# Side-chain edits in a minibinder against an archaeal CopG domain protein

The target was a ribbon-helix-helix protein CopG domain-containing protein from Archaea.

Target sequence: MDLYTISDIVYIEMKTLSVRIDEKEDKELDSIAKKMKTDKSNVARRAIALGIKELKRKEALEQVRLRDWTVWKAAEYCGESYRSFLHLLREENVPFPLSTEELELEIDESGSK

Starting binder sequence: GPTKKEKELAKINLGEVENVIKKGERALKQKKLSKKLKPLLKYLLENARELLEFLKKEGAFPDESEFEEFKEMFEKLLKMVEAQ

This is the structural model for those sequences.
């Protein structure tokens, strides 16, 4: 067992965020908290972490679709390993580096000149 | 750590990525490279160079089937550039 791996817990400064949520969302947080046997604040923190991850993954995928980011940059941005991000591209049907259809469309326009 | 077999595969894959990069750089110098294919080839090359750095750093390719898909698409693009 690697002692440094266990002791690698980073000291992180916590912040307070105030947001307004609708009544339905508030009730859902309460329901989830009861099921998980935890408090609403803990459920909200997990929801925010998952949401941020999902938002960054969506952005990274879109930037690869636009060919504005390499796969490596996109993976780094959304906190995925290079290997994990390649699998994500496949799951989301994002062509890499481009699709055969895209390549053929580019050539068809060129050939019509 | 990677096994001996994985290290040998990584060396082969590294050489193949280096070859892809060399072919792509030569293709970028061709006078008849279309305005549409040039950015695609540049993007492919950017990705290939970063993949090369990944292979040098990690010593193993992510997935052999994904590596083969990468090679096939790159060769297809090169053939289309040559046919132009």
């Amino acid at each position: 067992m690697d002692l440094y791996t266990i002791s690698d817990i980073v000291y992180i400064e916590m912040k307070t965020l105030s947001v307004r949520i609708d009544e339905k969302e508030d009730k859902e947080l309460d329901s989830i908290a009861k099921k998980m046997k935890t408090d609403k604040s803990n459920v909200a923190r997990r929801a925010i972490a998952l949401g941020i991850k999902e938002l960054k993954r969506k952005e990274a995928l879109e930037q690869v679709r636009l060919r504005d980011w390499t796969v490596w940059k996109a993976a780094e941005y959304c906190g995925e390993s290079y290997r994990s991000f390649l699998h994500l591209l496949r799951e989301e049907n994002v062509p890499f580096p481009l699709s055969t259809e895209e390549l053929e469309l580019e050539i068809d326009e060129s050939g019509s000149k | 750590g990677p096994t001996k077999k994985e290290k040998e595969l990584a060396k082969i894959n590294l050489g193949e990525v280096e070859n892809v990069i060399k072919k792509g750089e030569r293709a970028l110098k061709q006078k008849k490279l279309s305005k549409k294919l040039k950015p695609l080839l540049k993007y492919l090359l950017e990705n290939a160079r970063e993949l090369l750095e990944f292979l040098k750093k990690e010593g193993a390719f992510p997935d052999e089937s994904e590596f083969e898909e990468f090679k096939e698409m790159f060769e297809k693009l090169l053939k289309m550039v040559e046919a132009q």

All structures and binding outcomes described here were predicted by computation, and none was measured in an assay.

## 1. N to F at position 47

Changing N to F at position 47, in the binder's second helix, gave far lower predicted affinity than the starting design. N47 had rested against target T70 and F96 and hydrogen-bonded to the backbone of V71. With F47, the binder could not be placed reliably. A phenyl ring cannot make that bond, which may explain the drop.

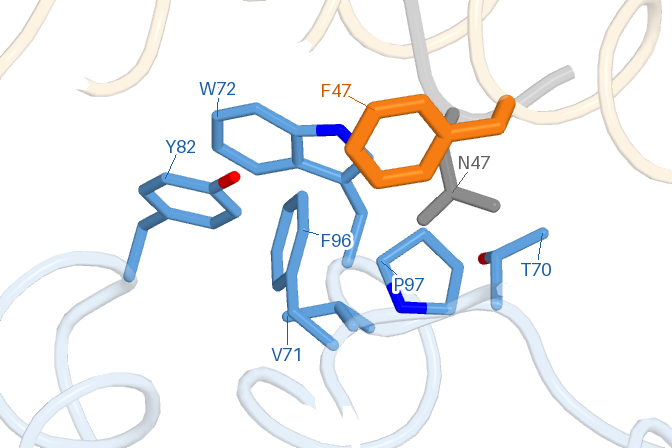
N to F at position 47, with the old side chain in gray, the new one in orange and target residues, including T70, V71 and F96, in blue. Each close-up shows one of several predicted models, with close polar atoms joined by dashes; the text counts only contacts that most of the models share.

## 2. E to N at position 66

The edit E to N at position 66, in the third helix, left predicted affinity about the same. E66 had formed a hydrogen bond with target H87 and a salt bridge with R90. The shorter, neutral N66 instead touched target R83 and bonded to its backbone, perhaps an even trade. The edit was not kept.

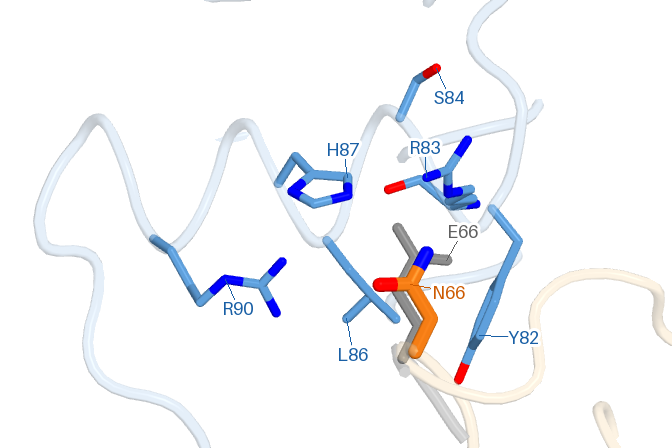
E to N at position 66 near target R83, H87 and R90, with the old binder overlaid on the new pose.

## 3. E to D at position 50

With E to D at position 50, in the second helix, the candidate was about level with the running best by the score and did not replace it. Aspartate is one carbon shorter, yet it preserved the hydrogen bond to target T70 and the packing against T70 and W72.

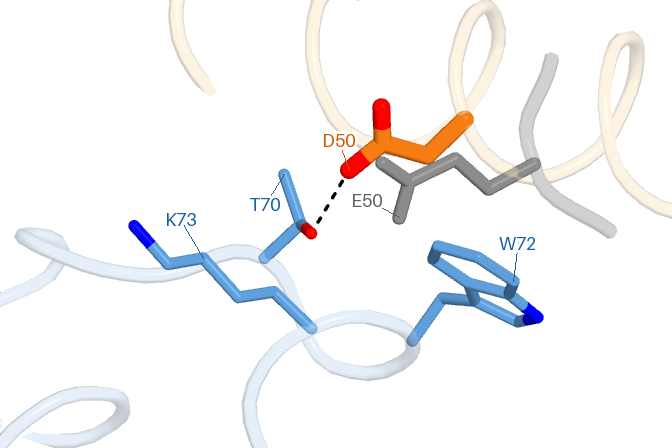
E to D at position 50, beside target T70, W72 and K73.

## 4. N to Y at position 47

A candidate carrying N to Y at position 47 was predicted to bind far more weakly. No dependable bound arrangement emerged. Although tyrosine can form hydrogen bonds, its hydroxyl lies at the far end of a ring, probably ill placed to reproduce the link from N47 to the backbone of target V71.

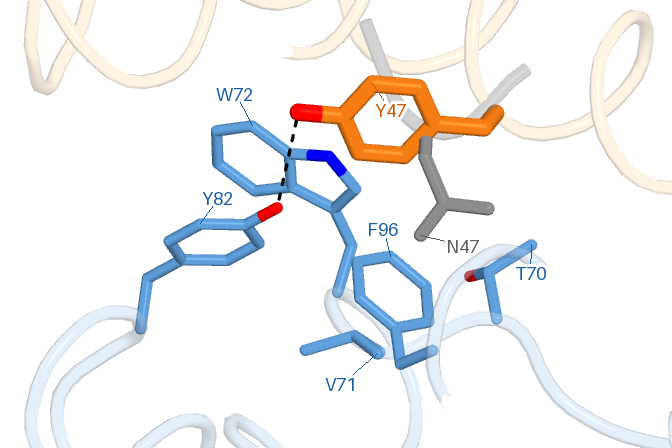
N to Y at position 47, with target T70, V71, W72 and F96.

## 5. E to R at position 46

Reversing a charge in the second helix, E to R at position 46, was computed to be roughly neutral and was not retained. Both side chains lay against target T70, suggesting that this contact with an uncharged residue depended little on the sign of the charge.

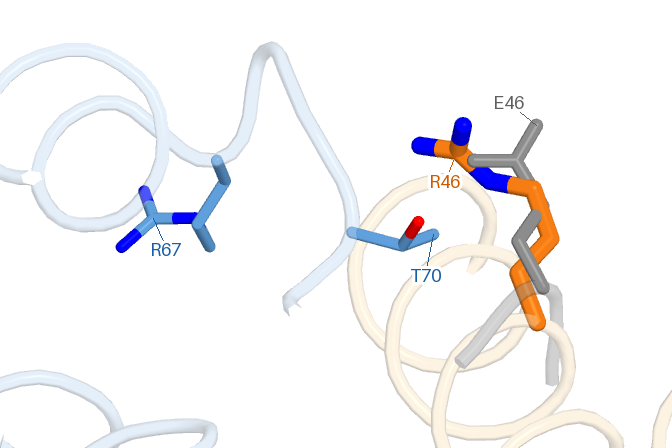
E to R at position 46, near target R67 and T70.

## 6. E to T at position 50

The edit E to T at position 50 was expected to reduce affinity. T50 still met target W72 but lost the hydrogen bond and packing with T70. Elsewhere, binder M80 gained contact with target E106, while binder L77 parted from target L103. Since aspartate had been tolerated, the short, branched threonine may have lacked the reach or the carboxylate to engage T70.

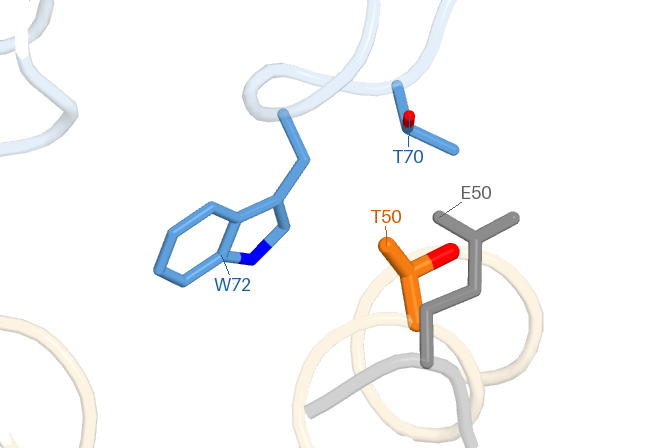
E to T at position 50 beside target T70 and W72, with the old binder overlaid on the new pose.

## 7. L to Y at position 77

Predicted affinity hardly moved with L to Y at position 77, in the third helix. The ring contacted target L103, as leucine had. Binder S34 gained a hydrogen bond to target S110 and binder F61 met target Y82, but binder E66 lost its salt bridge to target R90. These shifts may have balanced out, and leucine stayed.

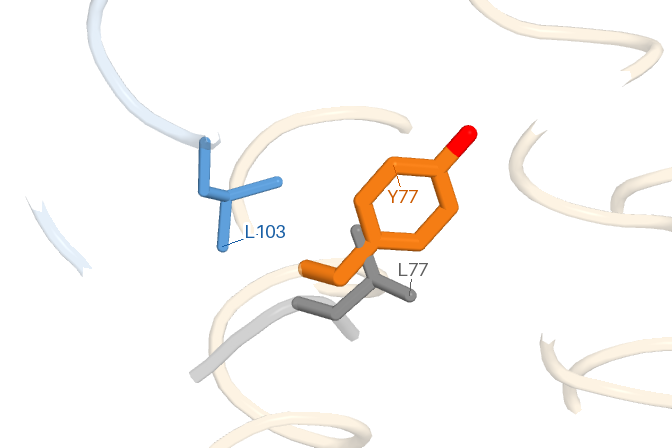
L to Y at position 77, next to target L103.

## 8. F to S at position 54

Changing F to S at position 54, in the second helix, made the candidate inferior by the score. F54 had lain against the rings of target W72 and Y82, whereas serine reached only W72. Binder L77 also lost touch with target L103. A small polar group was probably poor cover for this aromatic surface.

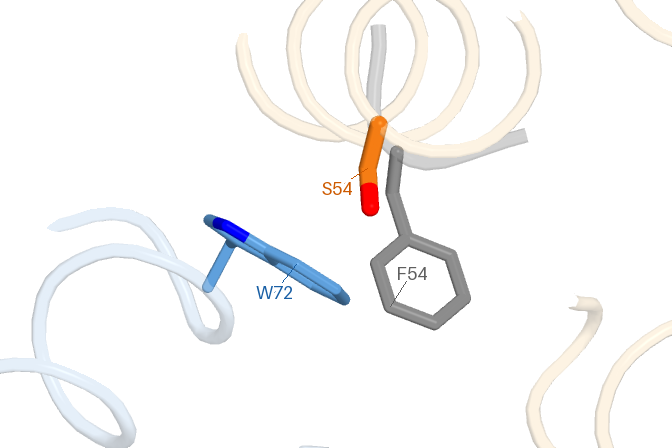
F to S at position 54 beside target W72, with the old binder overlaid on the new pose.

## 9. Y to D at position 43

The edit Y to D at position 43, in the second helix, was computed to be highly unfavorable. Y43 had nestled among target R67, W69, T70 and P97 and hydrogen-bonded to the backbone of W69. The D43 complex was too uncertain for contacts to be read, but a short, charged side chain seemed unlikely to fill the ring's place.

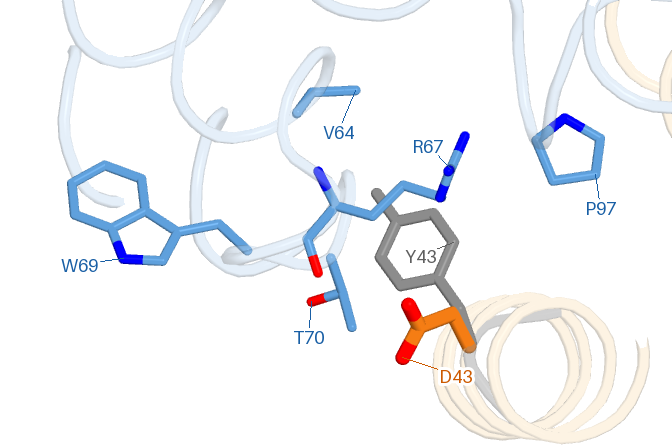
Y to D at position 43, superimposed on the earlier design's pose, with target R67, W69, T70 and P97.

## 10. N to G at position 47

Predicted affinity was far lower after N to G at position 47, and the binder's placement was unreliable. Glycine leaves no side chain to meet target T70 and F96 or bond to V71. Excess bulk alone therefore seemed unable to explain the losses at this position.

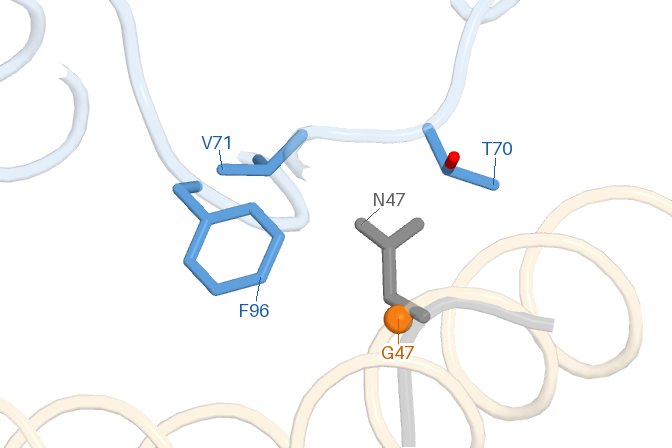
N to G at position 47, superimposed on the earlier design's pose, with target T70, V71 and F96.

## 11. Y to Q at position 43

The candidate with Y to Q at position 43 was far inferior by the score and yielded no trustworthy complex. Glutamine is neutral and longer than aspartate, yet it did not substitute for tyrosine either. The likely shared problem was losing the ring against target R67 and P97, along with tyrosine's reach to the W69 backbone.

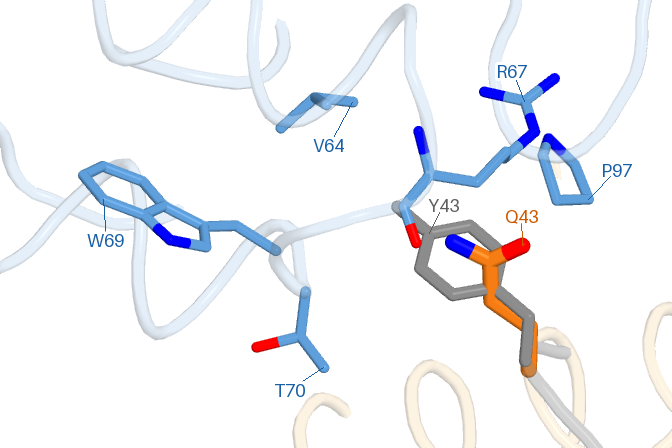
Y to Q at position 43, among target R67, W69, T70 and P97.

## 12. N to M at position 47

Editing N to M at position 47 was expected to reduce affinity sharply, so the starting design remained the running best. The binding geometry was unresolved. Flexible methionine, like the aromatic residues and glycine, lacks asparagine's compact amide, pointing to the bond with the target's V71 backbone as the probable requirement.

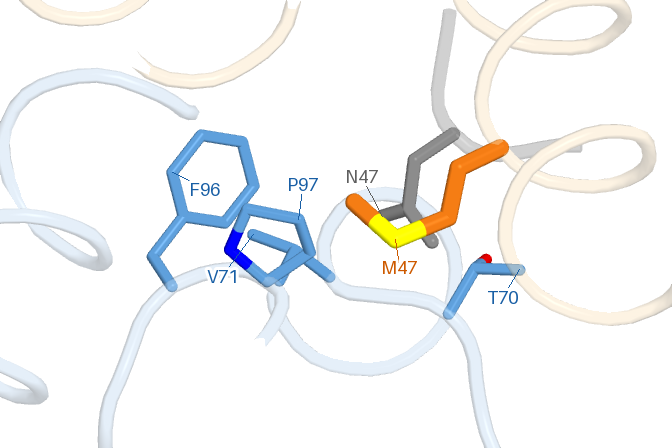
N to M at position 47, with target T70, V71, F96 and P97.

## 13. M to A at position 73

With M to A at position 73, in the third helix, the candidate was predicted to bind more tightly. M73 had pressed against P97 and S99 in a target loop. A73 only grazed target L98, T100 and L103, while binder S65 gained a hydrogen bond to target R90. Less bulk may have let the helix settle more comfortably against the loop. This candidate became the running best.

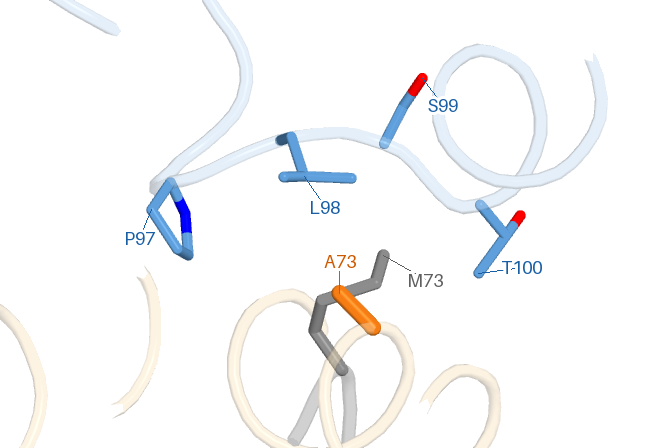
M to A at position 73, alongside target P97, L98, S99 and T100.

## 14. K to R at position 36

Added to the A73 design, K to R at position 36, in the second helix, left predicted affinity essentially unchanged. In that design, K36 only brushed target E106 and I107. Arginine lay against target E106 and S110 and hydrogen-bonded to S110 and the E106 backbone. The extra contacts did not account for the flat outcome, and the edit was not carried forward.

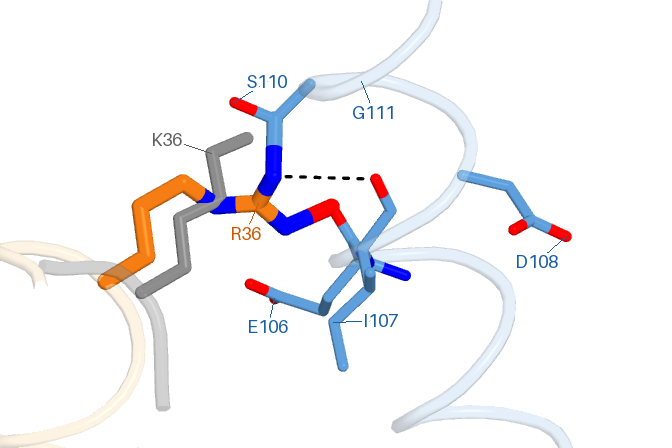
K to R at position 36, near target E106, I107 and S110.

## 15. L to M at position 44

The edit L to M at position 44, in the second helix, was computed to be favorable. Both residues contacted target P97 and L98, so the visible differences lay elsewhere. Binder L51 and F61 now met target F96, and binder D63 met target R90. Binder S65 lost its bond to R90, and binder M80 its contact with target E104. Unbranched methionine may have allowed a better overall seating. M44 joined A73 in the running best.

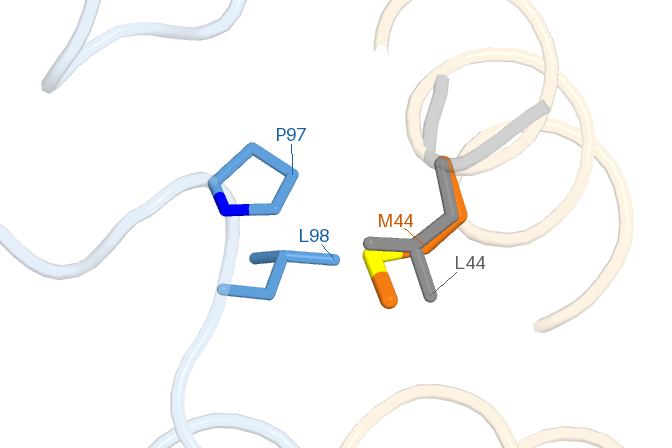
L to M at position 44, beside target P97 and L98.

## 16. L to A at position 51

Changing L to A at position 51, in the second helix, lowered predicted affinity. Alanine still touched target F96, but presumably covered less of its ring than leucine had. Other gains did not compensate: binder K36 met target E106, binder E46 met target T70, and binder E50 bonded to the backbone of target W72. Leucine was retained.

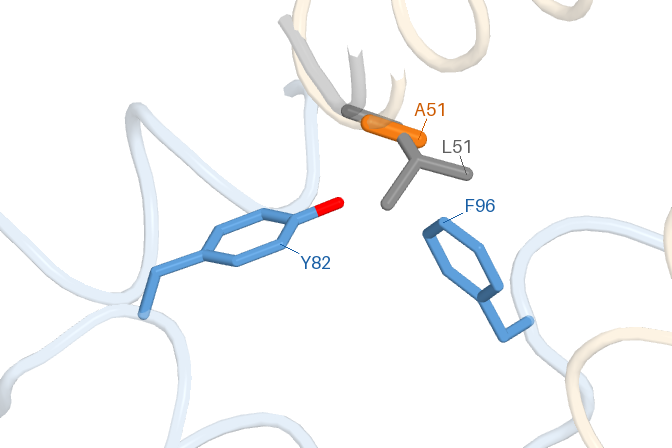
L to A at position 51, with target Y82 and F96.

## 17. D to E at position 63

The candidate with D to E at position 63, in the loop between the second and third helices, was inferior to the running best by the score. D63 had rested against target R90 and formed a salt bridge with it, whereas E63 merely skimmed target H87. The charge was unchanged, so the extra length probably put the carboxylate out of register.

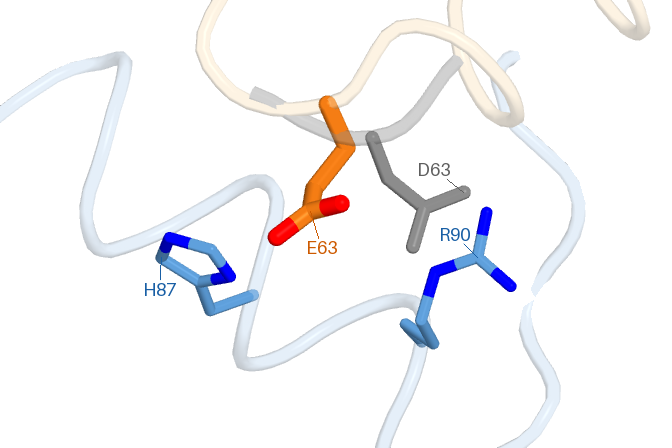
D to E at position 63, near target H87 and R90.

## The overall best design

The best design carried M to A at position 73 and L to M at position 44. It was far superior to the start by the score, and its interface was predicted with confidence.

Final binder sequence: GPTKKEKELAKINLGEVENVIKKGERALKQKKLSKKLKPLLKYMLENARELLEFLKKEGAFPDESEFEEFKEAFEKLLKMVEAQ

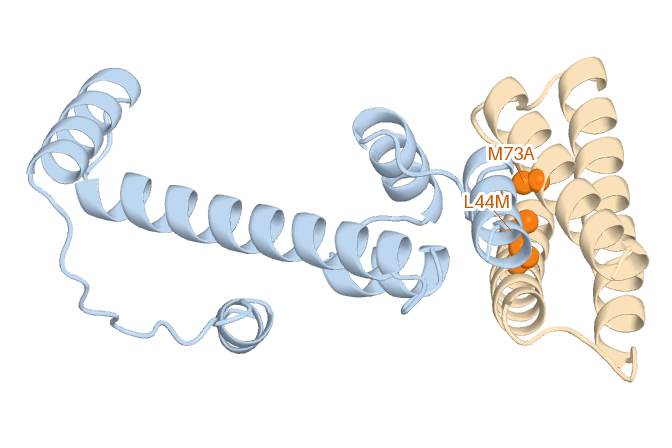
The whole final complex, with the target in pale blue, the binder in pale orange and the edited side chains M44 and A73 as orange spheres.

## What the predictions favored against this target

Among the positions edited, predicted binding depended most on binder Y43 and N47, which hydrogen-bonded to the target backbone at W69 and V71. The predictions favored tyrosine's ring at 43 and asparagine's small amide at 47, and every replacement tried was strongly unfavorable.

Around these anchors, they favored substantial nonpolar side chains: methionine at 44 against target P97 and L98, leucine at 51 against F96, and phenylalanine at 54 against Y82. Position 73, facing the target loop near S99, did better with small alanine than with methionine. Either acidic residue served at 50 beside target T70, while the shorter aspartate was preferred at 63 opposite target R90.

Binder positions 36, 46, 66 and 77 each tolerated the one alternative tried, without clear benefit. The edits to avoid, by these predictions, were replacing Y43 or N47, shrinking L51 or F54, placing threonine at 50 and lengthening D63.